User: The target is the abasic site processing protein from Arthrobacter, and the binder is a nanobody.

Target sequence: MCGRFSVGFEADDLSRKLDALLRDDTVYPSPALQFNPTDPVTFLRGRNGDDGSLRRELAVGRWGLIPSFAETFDSRLPSWNARSETAATLPSFKASLQKWRAVVPVSAYYEYKKSGPGRKDPKQRYIVEPDGDIITFAGLFAFWRDESVADNRDPRAWRLSCSILTMPTPPEEAHAGLHYLHDRLPVPLAPDMINDWIDPGEKNGAGLLDAVLADAYGVASSWKLRPVDLVDGNTRLVEVPNPVA

Starting nanobody: EVQLVESGGGLVQPGGSLRLSCAASGFKRFVSAMYWVRQAPGKGLEWVATIGAFGSSTYYVDSVKGRFTISRDNAKKSLYLQMNSLRAEDTAVYYCARDLNLNRPIDRSNLSGLYRGQGTLVTVSS

In silico complex, binder last:
Amino acid sequence: MCGRFSVGFEADDLSRKLDALLRDDTVYPSPALQFNPTDPVTFLRGRNGDDGSLRRELAVGRWGLIPSFAETFDSRLPSWNARSETAATLPSFKASLQKWRAVVPVSAYYEYKKSGPGRKDPKQRYIVEPDGDIITFAGLFAFWRDESVADNRDPRAWRLSCSILTMPTPPEEAHAGLHYLHDRLPVPLAPDMINDWIDPGEKNGAGLLDAVLADAYGVASSWKLRPVDLVDGNTRLVEVPNPVA
Amino acid sequence: EVQLVESGGGLVQPGGSLRLSCAASGFKRFVSAMYWVRQAPGKGLEWVATIGAFGSSTYYVDSVKGRFTISRDNAKKSLYLQMNSLRAEDTAVYYCARDLNLNRPIDRSNLSGLYRGQGTLVTVSS
């Protein structure tokens, strides 16, 4: 589920679109039609100044959240998604929901629509696109301490990872296309929630999540689906005129 | 159709106290960071205090720290500023405010972009 997306923007473009600072110490991924779980991806985080001012910053981290208590910077779990129903209580996600919330900006995402419940039943890739040119997903991020770097103040001492929050897809009357595509929806943020969502000073992350979820179906209501394939090593997108699902 | 309405201002002696209130209406969502800003006679806007969406974080300009307390009641869609130990230099029109600029960081150096109400006058004078 929700394990593939496209980003068509260079880091400078994202910086302008989101009014966010770039980091001098970071190599940002180039645009690509498909990013996969465990790839480094760009995400937005907030920083507070001494006066409580919020600065938006673009960071890069592993797509697949690694909690701070993990023994290694790796996981078998599908931590590239965090279910909104349990994120406030699961050990892997709860600390991030309380303080380390992220926005994952994408151009579009992909999902597979199954023709039946069987493993061998055909499935069809759909691209889900916004009415504009960007979707901003609600996400979580985490710091992991790299013990091989002695100085805690060294930026290399901390490795970043992130996850995208998910929720149930909308009911048919709200969005039939999404309803029948899959049972999970990556949680979108309304633009006016971004600053509150990423504010590390706000500790009631569960309350923010409730507000974000209440708005999510409205945000997604304009999204459109098209059946597609990715060809030539995922460098070219083609539309499928007679989809199997 | 969004509206912020400040109240509670008045004339008070130095060392006195006032409690300002702000009622919000018409917003799709009240739960967002909110601000108090003020404008002294003949001066520009000055940031006074910030409160996070649920009140978990509060911030104050240095000149009011320890004297002013920002708070909120989300059920009542209300914002408050308790002002104690008032000084003559606190004389100003006080506004509650909220950032409606969806794609800009919150920045106290650019207060003109904040949506604010009509304000309530606080006069601190003997």
């Amino acid at each position: 589920m929700c394990g593939r997306f496209s980003v068509g923007f260079e880091a400078d473009d994202l910086s302008r679109k989101l009014d966010a600072l770039l980091r001098d110490d970071t190599v940002y991924p180039s645009p690509a039609l498909q990013f996969n779980p465990t790839d480094p991806v760009t995400f937005l985080r907030g920083r507070n100044g001494d006066d409580g001012s919020l600065r938006r910053e673009l960071a890069v981290g592993r797509w697949g959240l690694i909690p701070s208590f993990a023994e290694t910077f790796d996981s078998r779990l599908p931590s590239w998604n965090a279910r909104s129903e349990t994120a406030a209580t699961l050990p892997s996600f709860k600390a991030s929901l309380q303080k380390w919330r992220a926005v994952v900006p994408v151009s579009a995402y992909y999902e597979y629509k199954k023709s039946g419940p069987g493993r061998k039943d055909p499935k069809q890739r759909y691209i889900v696109e916004p009415d504009g040119d960007i979707i901003t997903f609600a996400g979580l991020f985490a710091f992991w301490r790299d013990e091989s770097v002695a100085d805690n103040r060294d930026p290399r001492a901390w490795r970043l990872s992130c996850s995208i929050l998910t929720m149930p897809t909308p009911p048919e009357e709200a969005h039939a296309g999404l309803h029948y595509l899959h049972d999970r929806l990556p949680v979108p943020l309304a633009p006016d929630m971004i600053n509150d969502w990423i504010d590390p000073g706000e500790k009631n992350g569960a309350g923010l999540l409730d507000a974000v979820l209440a708005d999510a179906y409205g945000v997604a209501s304009s999204w459109k689906l098209r059946p597609v394939d990715l060809v030539d090593g995922n460098t070219r997108l083609v539309e499928v005129p007679n989809p199997v699902a | 159709e969004v509206q912020l309405v400040e109240s509670g201002g008045g004339l008070v002696q130095p060392g006195g106290s006032l409690r300002l209130s702000c009622a919000a209406s018409g917003f799709k969502r009240f739960v967002s960071a909110m601000y108090w800003v003020r404008q002294a006679p003949g001066k520009g806007l000055e940031w006074v205090a910030t409160i996070g969406a649920f009140g978990s974080s509060t911030y104050y300009v240095d000149s009011v720290k320890g004297r002013f307390t920002i708070s909120r009641d989300n059920a009542k869609k209300s914002l408050y500023l308790q002002m104690n130990s008032l000084r003559a230099e606190d004389t100003a029109v006080y506004y509650c405010a909220r950032d409606l600029n969806l794609n800009r960081p919150i920045d106290r150096s650019n207060l003109s972009g904040l949506y604010r109400g009509q304000g309530t006058l606080v006069t601190v004078s003997s």

What is the site like?

Expert: It spans helices, strands and loops and is rich in acidic residues, including the target's Asp51, Asp192, Asp196, Glu202 and Asp215. Every structure and binding effect here is computed, not measured. Numbering runs sequentially along each chain, without an antibody scheme. Each variant is compared with the parent, meaning the best design so far.

User: What does tryptophan in place of Asn103 do in the binder's CDR3?

Expert: Predicted binding is greatly reduced. Asparagine only grazes the target's Lys17, Leu18, Asp19 and Arg56, and with tryptophan the nanobody cannot be placed reliably. The large ring may simply not fit.

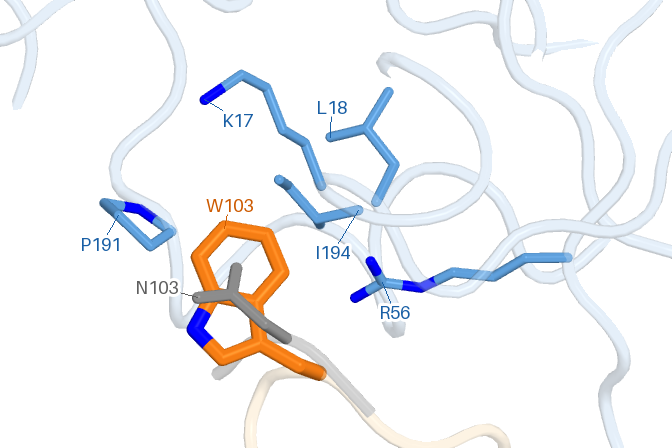
Tryptophan (orange) in place of Asn103 (gray), with target residues including Lys17, Leu18 and Arg56 in blue. These views use one predicted model apiece and draw its polar contacts as dashes; some don't hold up in repeat predictions, and the text doesn't count them.

User: And leucine in place of Arg108, also in CDR3?

Expert: The modelled interface improves greatly, and this variant becomes the parent. Leucine gives up arginine's salt bridge to the target's Asp51 but still rests against that residue, whose backbone gains a hydrogen bond from binder Thr50. In CDR1, Arg29 shifts its salt bridging from target Asp192 and Asp215 to Asp196, which loses its bond to binder Ser32. A shorter side chain may let the nanobody settle better.

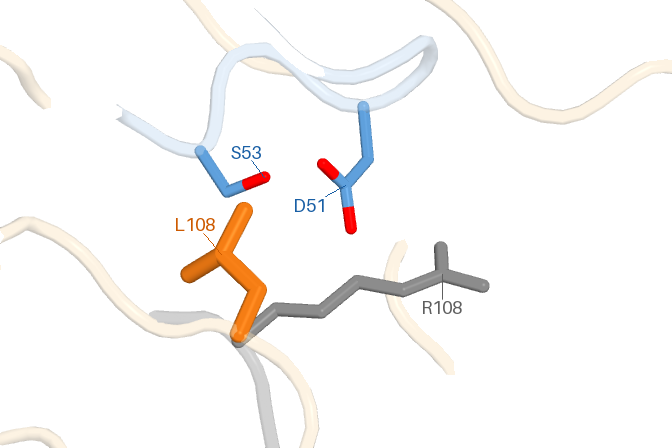
Leucine in place of Arg108, with target Asp51 and Ser53.

User: What about arginine in place of Ser57, in CDR2?

Expert: The predicted effect is negative, so serine stays. Arginine keeps the contact with target Gly201, adding a salt bridge to Asp199 and a hydrogen bond to the target's Gly52 backbone. However, binder Tyr59 loses its hydrogen bond to target Asn48, so accommodating arginine may cost more than it returns.

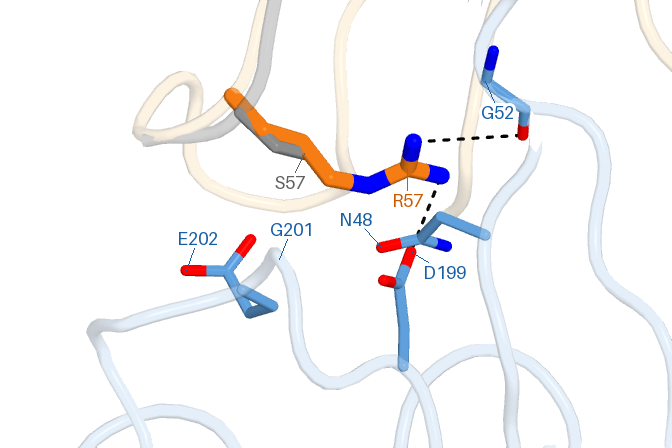
Arginine in place of Ser57, with target Asn48, Gly52, Asp199 and Gly201.

User: How does lysine in place of Asn103 fare?

Expert: Predicted binding is improved, and lysine is carried forward. Both residues bond through their backbone to target Arg56 and lie against Pro191. Asparagine's hydrogen bond to the target's Asp192 backbone goes, while binder Ser32 regains its bond to Asp196 and binder Ser56 meets Glu202. The benefit may therefore be indirect.

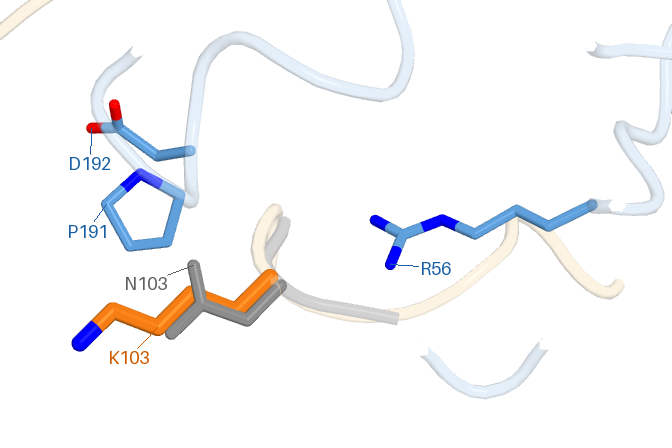
Lysine in place of Asn103, with target Arg56, Pro191 and Asp192.

User: Glycine in place of Ile106, in CDR3?

Expert: The modelled interface deteriorates sharply. Isoleucine touches the target's Ser53, Leu54 and Asn195 and pairs backbones with Leu54, whereas the glycine variant has no dependable docked arrangement. Removing the side chain probably costs packing and loosens the loop.

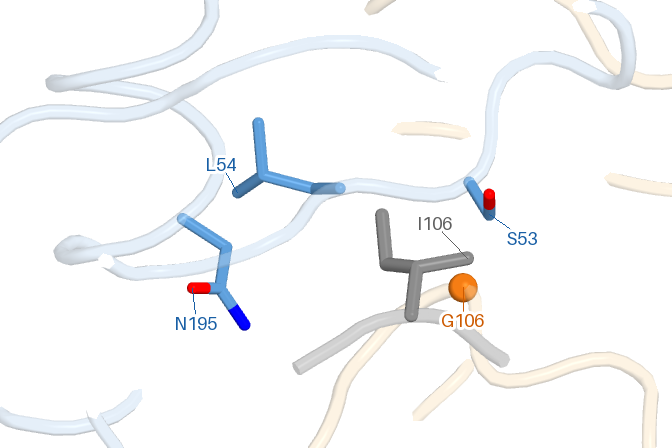
Glycine in place of Ile106, with target Ser53, Leu54 and Asn195.

User: Next door, what about glutamate in place of Pro105?

Expert: The modelled interaction gets much weaker. Proline sits against target Asp19 and Arg56, while glutamate merely brushes Leu54. Backbone hydrogen bonds from binder Leu102 to target Asn195 and from Lys103 to target Arg56 also disappear.

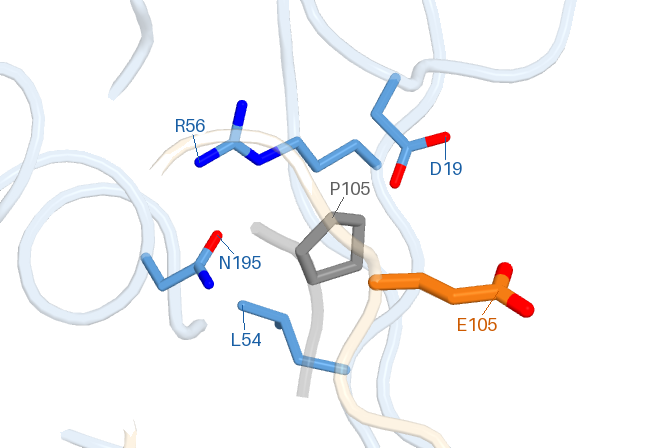
Glutamate in place of Pro105, with target Asp19, Leu54 and Arg56.

User: And tyrosine in place of Pro105?

Expert: The predicted effect is strongly negative, so proline remains. Tyrosine reaches target Arg55, but the same backbone bonds vanish. Since charged and aromatic replacements share this loss, proline's rigid ring probably holds CDR3 in shape.

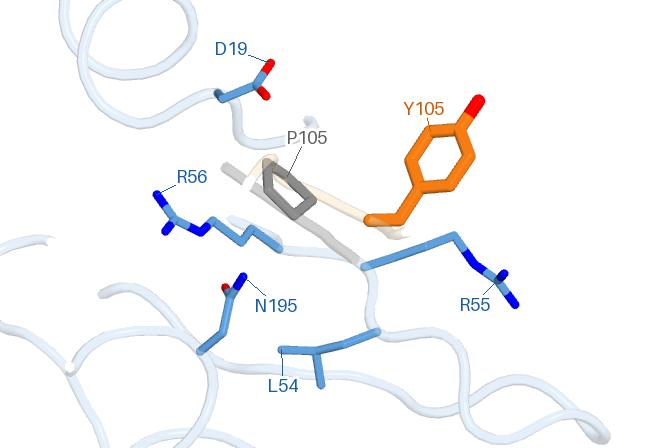
Tyrosine in place of Pro105, with target Asp19, Arg55 and Arg56.

User: What does lysine in place of Arg104 do?

Expert: Predicted binding is essentially unchanged, and the parent keeps arginine. The backbone bond to target Asn195 survives, and lysine adds a salt bridge to Asp19. Charge pairs competing with water often contribute little, which may apply here.

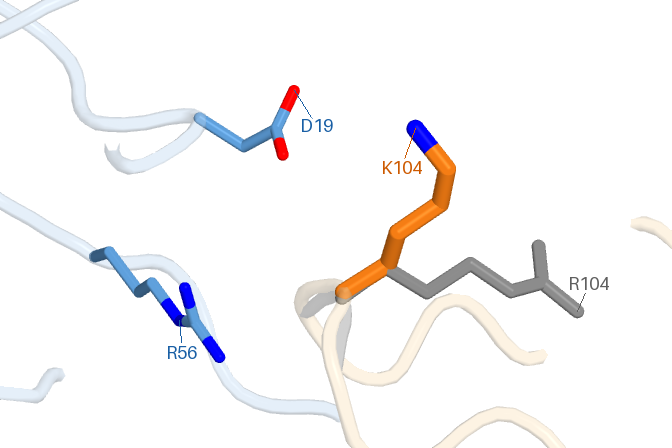
Lysine in place of Arg104, with target Asp19 and Arg56.

User: How about serine in place of the binder's Gly52, in CDR2?

Expert: The modelled interaction gets stronger, making this the parent. Glycine hardly reaches target Glu202, whereas serine presses against it and forms a hydrogen bond. Binder Ala33, Ala53 and Ser57 also gain hydrogen bonds to target Asp196, Glu202 and Gly201, respectively. A small hydroxyl donor seems well suited to the Glu202 carboxylate.

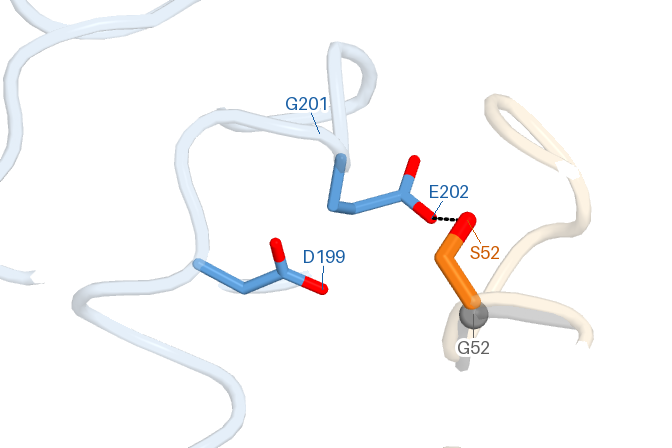
Serine in place of Gly52, with target Asp199, Gly201 and Glu202.

User: What if asparagine returns in place of Lys103?

Expert: The predicted effect is about neutral, and lysine stays. Lysine's backbone bond to target Arg56 and packing against Pro191 give way to glancing contacts. Its earlier advantage does not show in this parent, and the contacts do not explain why.

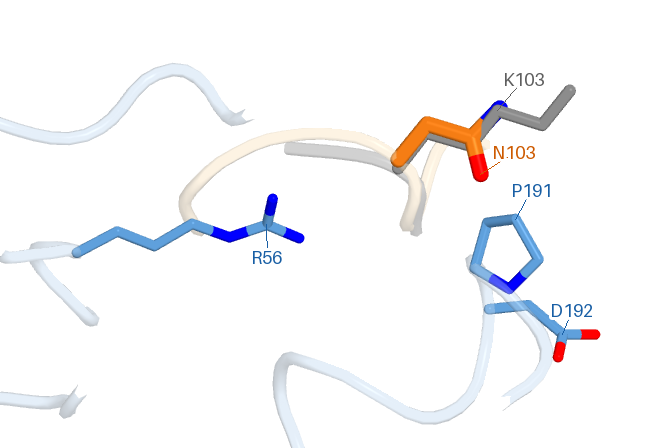
Asparagine in place of Lys103, with target Arg56, Pro191 and Asp192.

User: What about combining histidine in place of Ser32, asparagine in place of Lys103, lysine in place of Arg104 and valine in place of Ile106?

Expert: Predicted binding is about the same, so none is kept. In CDR1, histidine trades serine's bond to target Asp196 for one to the Asp192 backbone, and touches both residues. The backbone bonds to target Arg56 and Asn195 persist. Valine makes no lasting contact, but isoleucine in this parent only skims target Leu54, suggesting that a branched residue here mainly supports the loop. Individual effects could also cancel.

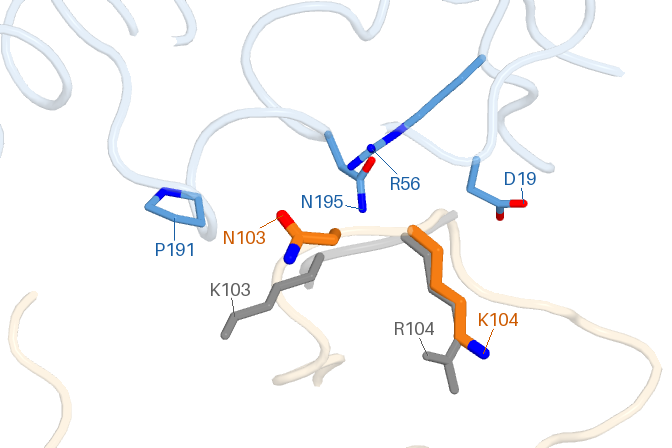
Lysine in place of Arg104 and asparagine in place of Lys103, with target Asp19, Arg56, Pro191 and Asn195.

User: And glutamate in place of Lys103?

Expert: The modelled interaction holds steady, and the parent stands. Glutamate preserves the backbone bond to target Arg56 and the contact with Pro191, so charge appears to matter little here.

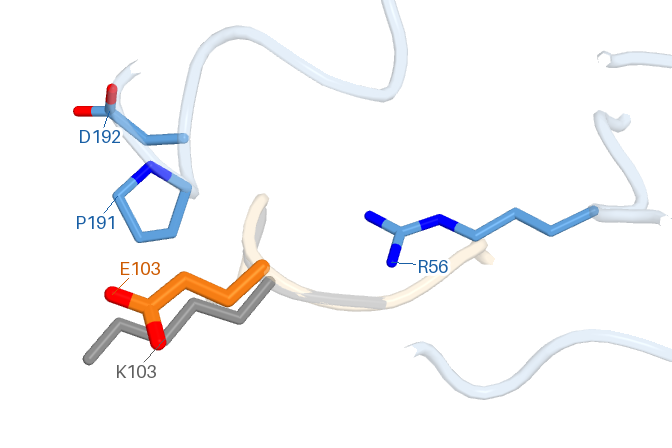
Glutamate in place of Lys103, with target Arg56, Pro191 and Asp192.

User: Glutamate in place of Ser32?

Expert: Predicted binding is effectively unchanged, so serine is retained. The hydrogen bond to target Asp196 is lost, and binder Arg29 moves its salt bridge from Asp196 to Asp215. That rearrangement may offset bringing like charges together.

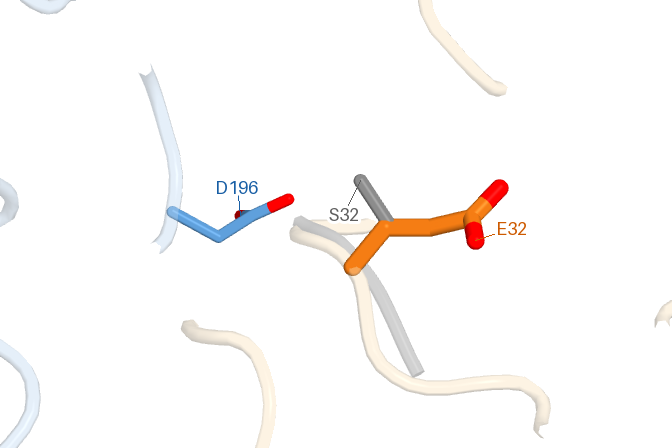
Glutamate in place of Ser32, with target Asp196.

User: What happens with arginine in place of Ser56, in CDR2?

Expert: The modelled interface deteriorates severely, and the substitution is dropped. Serine nestles against target Glu202 and Lys203, hydrogen bonding to both. With arginine, the nanobody docks differently, and the new residue meets target Asp192, Met193 and Asp215 instead. Despite its complementary charge, arginine is probably too long for serine's niche.

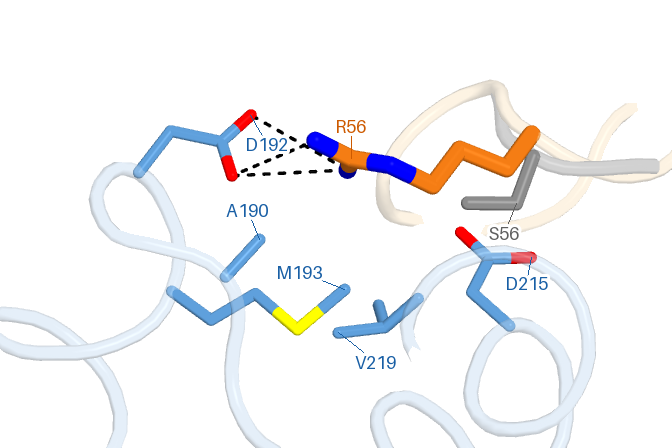
Arginine in place of Ser56, with the parent overlaid on the variant's pose beside target Asp192, Met193 and Asp215.

User: And leucine in place of Phe54, in the same loop?

Expert: Predicted binding is reduced, so phenylalanine stays. Both touch the target's Glu202, Asn204, Gly207 and Leu208, although neighbouring hydrogen bonds rearrange. The broad aromatic ring likely covers this patch more fully.

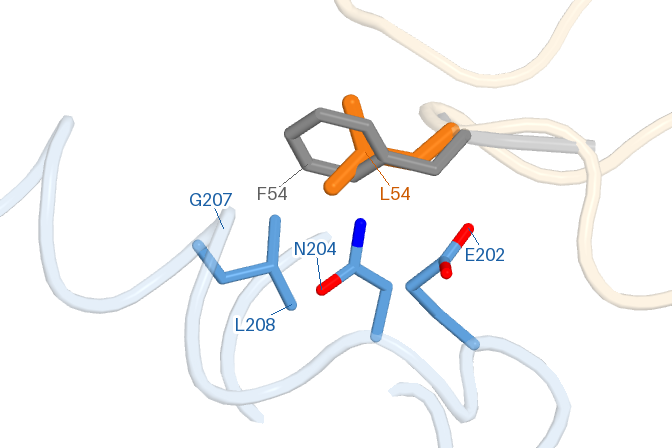
Leucine in place of Phe54, with target Glu202, Asn204, Gly207 and Leu208.

User: What about isoleucine in place of Val31, histidine in place of Ser32, serine in place of Ala53 and asparagine in place of Asp99, together?

Expert: The predicted effect is positive, and all are carried forward. In CDR1, isoleucine reaches the target's hydrophobic Met193, where valine only grazed Asp196, and histidine keeps the hydrogen bond to Asp196 while adding packing. In CDR2, serine turns alanine's contact with Asp196 into a hydrogen bond and retains the backbone bond to target Glu202. In CDR3, asparagine scarcely meets target Asn195, but removes a negative charge from a binder facing an acidic site. No single substitution can be given the credit.

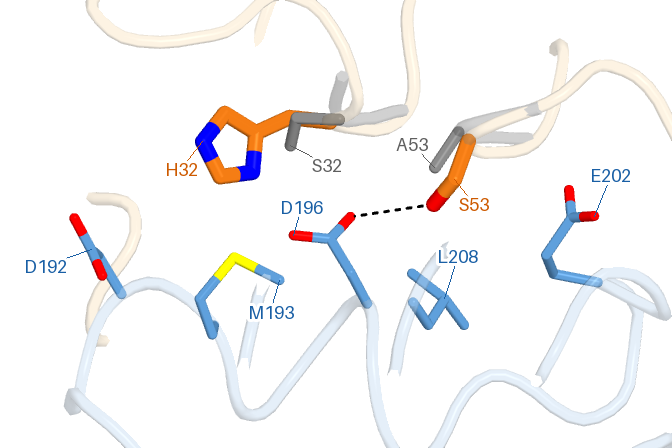
Serine in place of Ala53 and histidine in place of Ser32, with target Met193, Asp196 and Glu202.

User: Which design comes out best overall?

Expert: That variant does, with predicted binding greatly improved over the start and a confidently modelled interface. It carries Ile31, His32, Ser52, Ser53, Asn99, Lys103 and Leu108.

Its sequence: EVQLVESGGGLVQPGGSLRLSCAASGFKRFIHAMYWVRQAPGKGLEWVATISSFGSSTYYVDSVKGRFTISRDNAKKSLYLQMNSLRAEDTAVYYCARNLNLKRPIDLSNLSGLYRGQGTLVTVSS

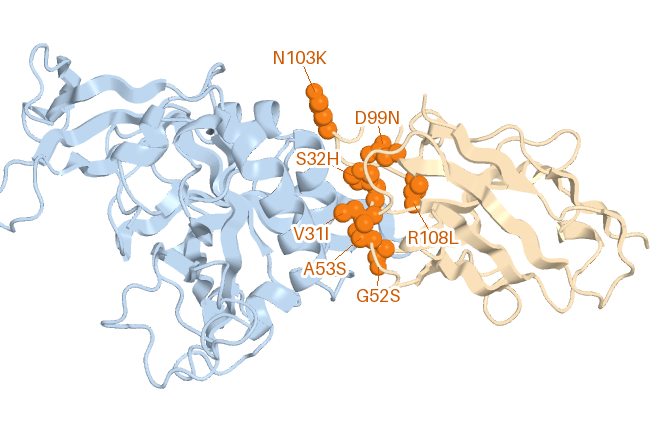
The whole final complex, with the target pale blue, the binder pale orange and side chains that differ from the start as orange spheres.

User: What does this target want from a binder?

Expert: The predictions favor small hydrogen bond donors in CDR2, with serines at 52, 53, 56 and 57 around target Asp196, Gly201 and Glu202, plus an aromatic ring at 54 against Gly207 and Leu208. In CDR1, the favored design sets Lys28 and Arg29 against target Asp215, a hydrophobic residue at 31 against Met193, and a polar one at 32 against Asp196.

In CDR3, they favor a loop shaped for backbone bonds to target Arg56 and Asn195, with proline at 105 and a branched side chain at 106, along with leucine at 108 beside target Asp51. Position 103 accepts either charge, and 104 takes arginine or lysine.

They argue against tryptophan at 103, glycine at 106, replacing Pro105, shrinking Phe54 to leucine, and arginine at 56 or 57. Even on this acidic surface, fit and loop shape appear to count for more than added positive charge.